# Designing a nanobody against a Bradyrhizobium SGNH hydrolase-type protein

The target is an SGNH hydrolase-type esterase domain-containing protein from Bradyrhizobium. The site combines an exposed strand edge, nearby loops and helices bearing both hydrophobic and charged side chains.

Target sequence: MIRKLVRKLTSIGWRGHLHLDIRRQMIGFHLDQAGDQSILLCGDSRVEAAFLPSSIAGLPVVNAGIGGATISLVGDELAGIIGARRVRLLVVSAGVNDAKMKNRATSSASDFRTNLQATVEKLARSAERILLTTIPPVENGKPLGPRFYDGALICEFNGEIASCAEESGVDFLDLAAPMSNENRELIAGMSTDGVHLSRIGYETWRPVLVAAIERLLDK

Starting binder, a 121-residue nanobody: QVQLVESGGGSVQAGGSLRLSCAASGVSGGIAYMGWFRQAPGKQREFVAAIVWRSGKTYYADSVKGRFTITRDNAKNTMYLQMDSLKPEDTAVYYCNALVFISPKWMRGYWGQGTQVTVSS

Folding the sequences together gives this model.
Amino acid sequence: MIRKLVRKLTSIGWRGHLHLDIRRQMIGFHLDQAGDQSILLCGDSRVEAAFLPSSIAGLPVVNAGIGGATISLVGDELAGIIGARRVRLLVVSAGVNDAKMKNRATSSASDFRTNLQATVEKLARSAERILLTTIPPVENGKPLGPRFYDGALICEFNGEIASCAEESGVDFLDLAAPMSNENRELIAGMSTDGVHLSRIGYETWRPVLVAAIERLLDK
Amino acid sequence: QVQLVESGGGSVQAGGSLRLSCAASGVSGGIAYMGWFRQAPGKQREFVAAIVWRSGKTYYADSVKGRFTITRDNAKNTMYLQMDSLKPEDTAVYYCNALVFISPKWMRGYWGQGTQVTVSS
């Protein structure tokens, strides 16, 4: 009875729980190896799936992306994973999952702003510097594009990210701009399915992030 | 105010060459990144090439590798795109894109107005 109930409870989203447990463990192992002068990139699947340089500005880089993460999940998980450590730079790149059309009736720019601000506050002691990025949009004409993610809401969230960075005194990167066309959609070919970045997408994403991080850490 | 002004577009026969320039002004806070994008008629905008401003590291789309070369002139805040062995499929409006520090902590992206490149067969 108890074993069957525990398995049933853990099987509700158990693939999501297993994935999260693996990510917690791997991020923790990488932080232990990188030490307290590391650069930590956190966010959702766009971060998790990225090839990152092993170092930027002479400091080790840790991939702390968690597929499916909302802005709140980033805050809730990363504060615990980082623990008593204090990394040199924490990059927060999340929010596309907060714009899922399934959650539209319960999502708003003001709710996102509240969650973003709480996340920045939770992570404040975890890093010497925090960099917030805007959210690259989704690609029109793809299966996981505008039918699944609210493009207008992503634009509103990007306004809230900019405002939150200014009010909190943290660093800000407009990552979405070089990845967006004139309609504020992801530039054609930059995704595989509308939301997950292709090789071409990462060929823009990566140098933009590297340039920003190098400039911020170059006193 | 940050402004990006493209120049050097025009018409050329297939196999020919063109050199595009993008001059950035209002960038006293510094340039982090500049890149070239293009949009062909009836198609969406696509990545062409980029340069990380401080390091000079370059990136290219597969379709232009070996034919196009991106460079920069730090003193003039100007990026260049040398386009060799041009093909009709390179016909597009070419756009400059830049990531600029508008304050010590704030990096914002900007687009130019575009310059037409036409490659006839």

Numbering runs sequentially along each chain, without an antibody scheme. All structures and binding effects here are computed predictions, not laboratory measurements.

At the start, the binder's CDR3 loop pairs with the backbone of target F172 and D174. CDR1 and CDR2 meet the target between P207 and D218, while the framework lies against target P178 and I187. Each candidate adds mutations to the best design so far.

1. R54Q with G109R seems to diminish predicted affinity greatly, so both are dropped. Binder R54, in CDR2, forms a salt bridge with target D218 despite the nearby positive charge of target R215. Binder G109, in CDR3, only grazes target D174 and A177. The candidate cannot be placed reliably, so its contacts are unknown. Losing the bridge or crowding in an arginine could each be responsible.

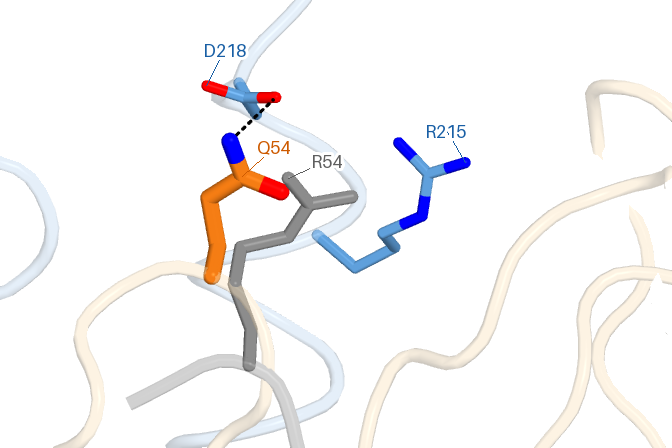
R54Q is shown with the old side chain in gray, the new one in orange, and target R215 and D218 in blue. Throughout, dashed lines are the polar contacts of just the one model drawn; the text counts only contacts that most of the models share.

2. Against the best design so far, Y33D with P104I likely loses heavily on predicted binding, and neither is kept. Binder Y33, in CDR1, rests on target V208, while P104 in CDR3 brushes target L216. Again no dependable pose emerges. Aspartate may suit a hydrophobic surface poorly, and removing proline may loosen the loop, but the effects cannot be separated.

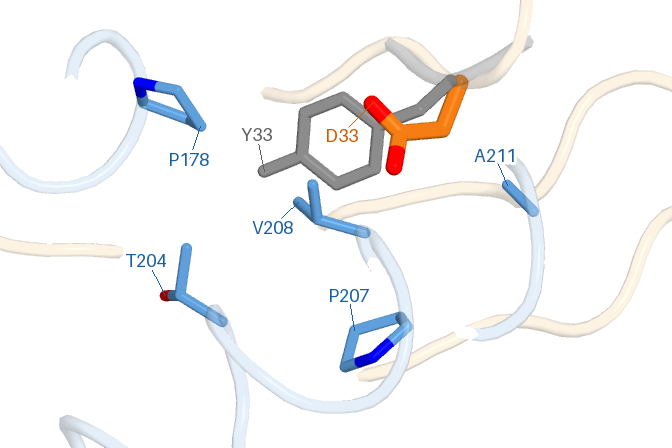
Y33D is overlaid on the earlier design's pose, near target P207, V208 and A211.

3. Here G30D keeps predicted binding about steady and is not adopted. This CDR1 glycine hardly reaches target R215, whereas aspartate lies against it and forms a salt bridge. However, binder G29 loses its backbone hydrogen bond to the same arginine, so the gain and loss may cancel.

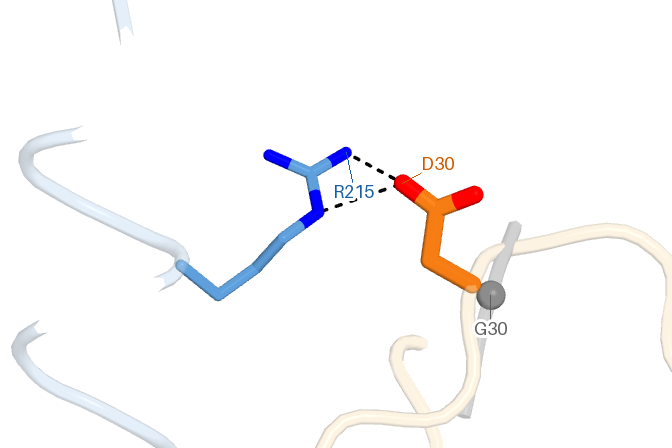
G30D is shown beside target R215.

4. G29Q with Y59W seems to leave modelled affinity intact, and the starting design stays. Binder position 29 still bonds to target R215 through its backbone, which needs no particular side chain. In CDR2, tryptophan covers target P207 as tyrosine does, consistent with either ring suiting a proline.

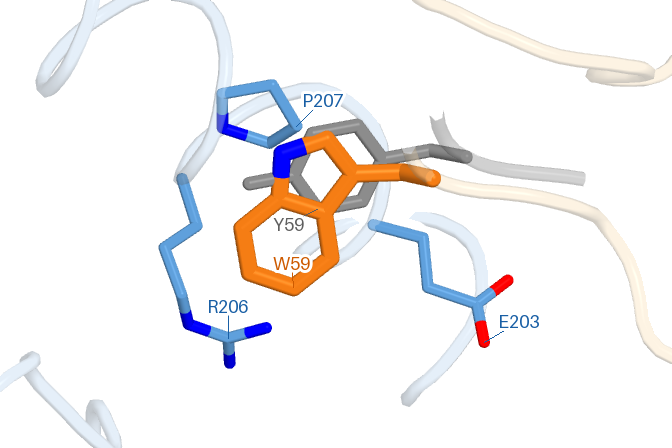
Y59W is shown with target E203, R206 and P207.

5. Against the best design so far, W106M likely wins on predicted binding and is carried forward. The CDR3 tryptophan contacts target A162, E166 and F172. Methionine keeps A162 and F172, and binder R108 now also reaches target F172. A slimmer, flexible side chain may let the loop settle more comfortably along the strand.

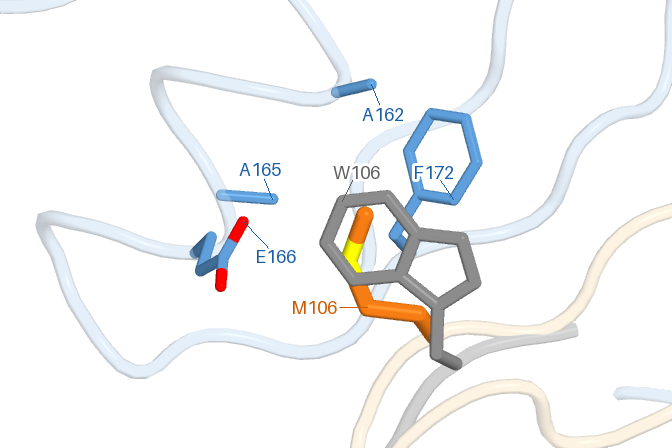
W106M is shown with target A162, E166 and F172.

6. Here K105R keeps computed binding roughly level, so lysine stays. Both versions of this CDR3 residue hydrogen-bond to the backbone of target G169 and F172 and touch target G169 and V170. Arginine preserves the positive charge and adds contact with target D171, apparently to little effect.

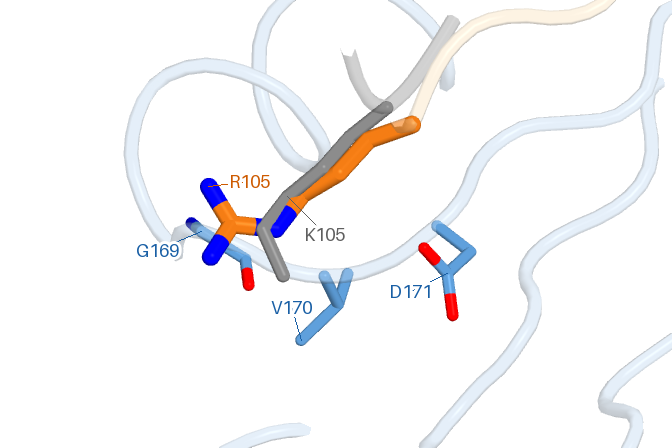
K105R is shown with target G169, V170 and D171.

7. M107W seems to diminish predicted affinity and is discarded. This CDR3 methionine pairs with the backbone of target F172 and D174, its side chain nestling among target F172, L173, A212 and L216. Tryptophan keeps the backbone bonds but trades packing against F172 for target R215. Binder R108 also loses target F172, although binder S55 gains a hydrogen bond to target E214. The rigid ring may be too bulky for this hydrophobic patch.

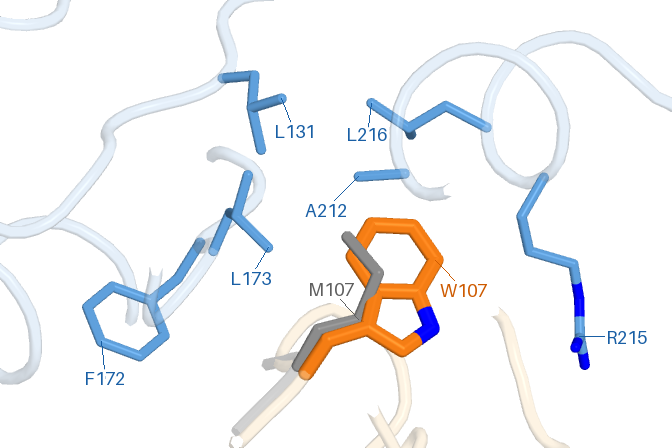
M107W is shown among target F172, L173, A212, R215 and L216.

8. Against the best design so far, F101M likely wins on predicted binding by a wide margin, and it joins W106M. In CDR3, both side chains lean on target R215, and elsewhere binder S55 gains a hydrogen bond to target E214. That bond also appears with the unfavorable M107W, so the contacts do not explain a gain this large. Methionine may simply conform better to the arginine's long side chain.

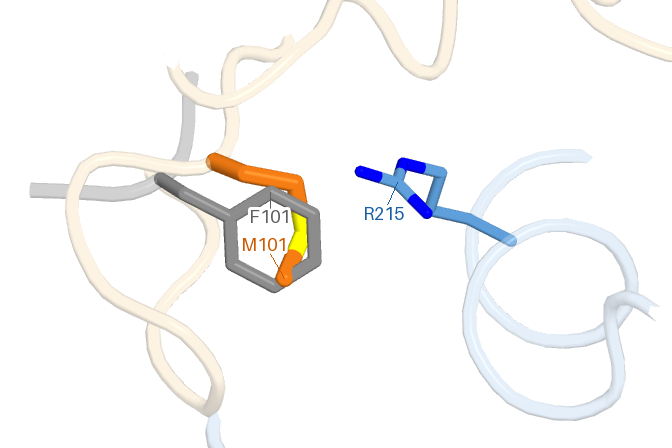
F101M is shown beside target R215.

9. Here N97L with L99N keeps modelled binding about steady, and neither CDR3 mutation is retained. Binder position 97 touches target P178 either way. Position 99 exchanges hydrophobic contact with target L173 for a hydrogen bond to the backbone of target D174. Several framework contacts shift too, so the tie may conceal opposing effects.

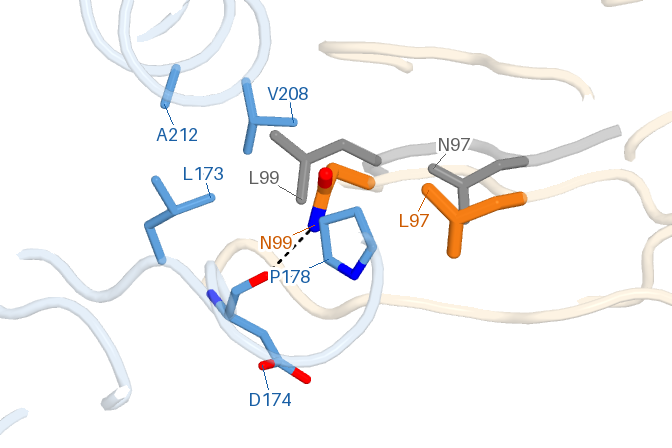
N97L and L99N are shown with target L173, D174 and P178.

10. K105R, now alongside F101M, seems to leave predicted affinity intact and is again set aside. Binder K105 here sits near the like-charged target R129. Arginine avoids that approach, adds contact with target V170 and keeps the same hydrogen bonds. Those shared bonds may matter more than which basic residue makes them.

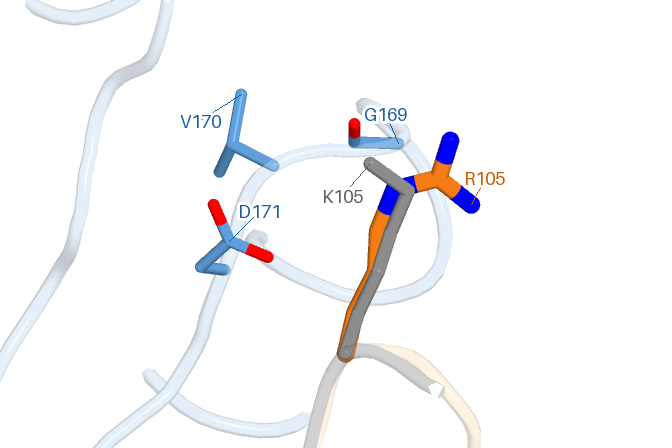
K105R is shown near target G169, V170 and D171.

11. Against the best design so far, Y59E with G109A likely loses badly on computed binding, and the pair is rejected. Binder E59 still touches target P207. Binder A109 reaches target P178, which glycine does not, while binder N97 loses that contact. Glutamate is plausibly a poor substitute for an aromatic ring over proline, but this candidate alone cannot assign the blame.

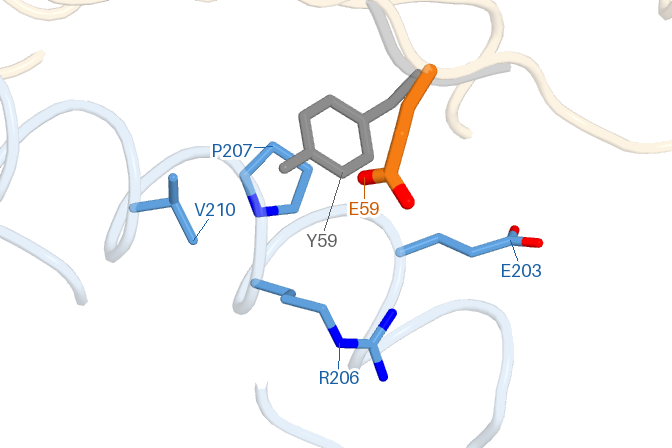
Y59E is shown with target E203, R206, P207 and V210.

12. Here G30D, added to the two methionine mutations, keeps predicted binding roughly unchanged, so glycine remains. Aspartate again gains a salt bridge to target R215 while binder G29 loses its backbone bond there. The repeat suggests that this ion pair merely replaces an existing interaction.

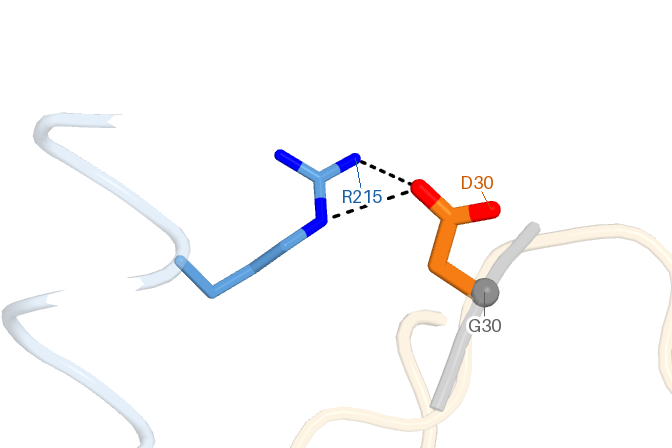
G30D is shown next to target R215.

13. L99F with G109A seems to enhance predicted affinity, and both are carried forward. Binder L99 touches only target L173, whereas phenylalanine spans target L173, P178 and V208. Binder A109 just skims target A177. Framework residues F37 and R45 gain contacts with target P178, and binder Q44 with target I187, while binder N97 and W111 each give up an interaction. Fuller hydrophobic packing is a plausible cause, though the two mutations arrive together.

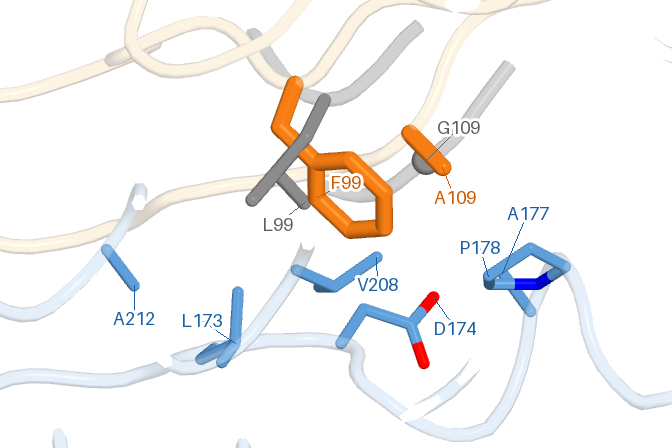
L99F and G109A are shown with target L173, A177, P178 and V208.

14. Against the best design so far, Y59F likely ties on modelled binding, and tyrosine stays. Phenylalanine keeps target P207 and adds target V210, while binder F47 picks up target T204. The hydroxyl looks dispensable. Together with the tryptophan and glutamate candidates, this suggests that the ring is what counts.

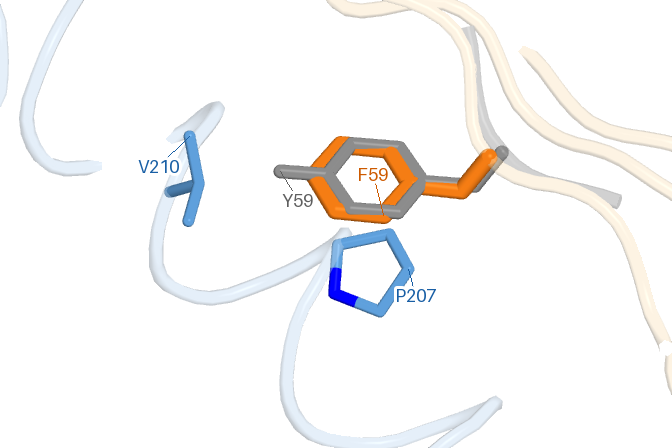
Y59F is shown with target P207 and V210.

15. Here V52Y lowers predicted binding sharply and is dropped. The CDR2 valine fits against target A211 and E214. Tyrosine keeps both, adds target P207 and V210, and hydrogen-bonds to the P207 backbone. Yet binder Q44 loses target I187, and binder R45 loses its bonds to the backbone of target P178 and S180. The larger residue may tilt the nanobody, gaining local contacts at the framework's expense.

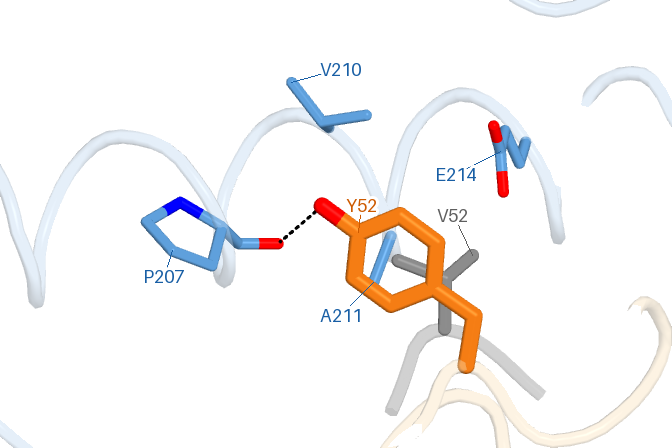
V52Y is shown with target P207, V210, A211 and E214.

16. F99L seems to diminish computed affinity, so phenylalanine stays. Leucine retains target L173 but gives up target P178 and V208, and the framework contacts gained in candidate 13 disappear. Binder A109 now touches target P178 without making up the difference. Because alanine is present in both designs, this reversal isolates a benefit from F99.

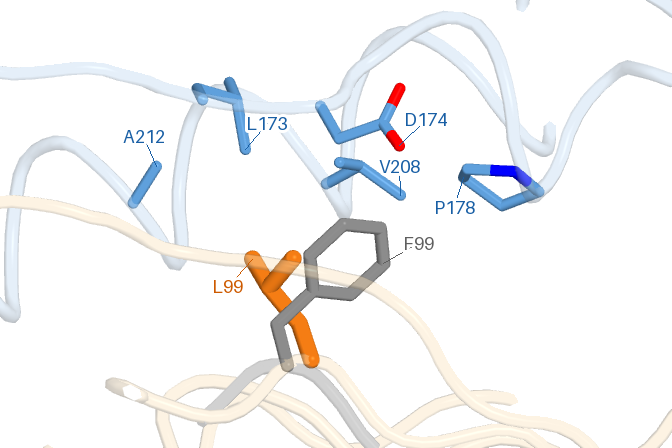
F99L is shown with target L173, P178 and V208.

The best design overall is candidate 13, carrying L99F, F101M, W106M and G109A. It is predicted to bind far better than the starting design, with a confidently modelled interface.

Final sequence: QVQLVESGGGSVQAGGSLRLSCAASGVSGGIAYMGWFRQAPGKQREFVAAIVWRSGKTYYADSVKGRFTITRDNAKNTMYLQMDSLKPEDTAVYYCNAFVMISPKMMRAYWGQGTQVTVSS

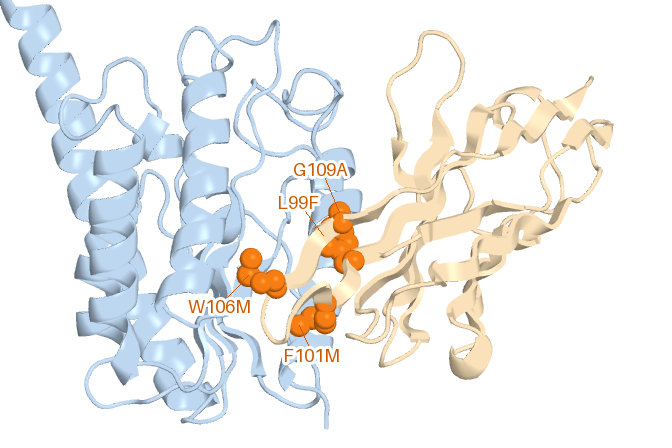
The final complex shows the target in pale blue, the binder in pale orange and the side chains that differ from the start as orange spheres.

The predictions favor a binder whose CDR3 pairs with the backbone of target F172 and D174 through positions 105 and 107. Lysine and arginine serve about equally at binder position 105. Methionine is preferred to the aromatic residues compared at 101, 106 and 107, whereas position 99 benefits from a phenylalanine bridging target L173, P178 and V208. Alanine at binder position 109 is carried along without a demonstrated benefit of its own.

Along the target's helices, the predictions favor a compact valine at binder position 52 and probably an aromatic ring at 59. Keeping binder Y33 and the R54 salt bridge to target D218 looks prudent, although that evidence comes from paired mutations. The changes to avoid are bulky rings at binder positions 52 and 107 and, less certainly, acidic residues at 33 and 59 or arginine at 109. A new contact is not expected to help on its own merits: it has to outweigh whatever it displaces across the interface.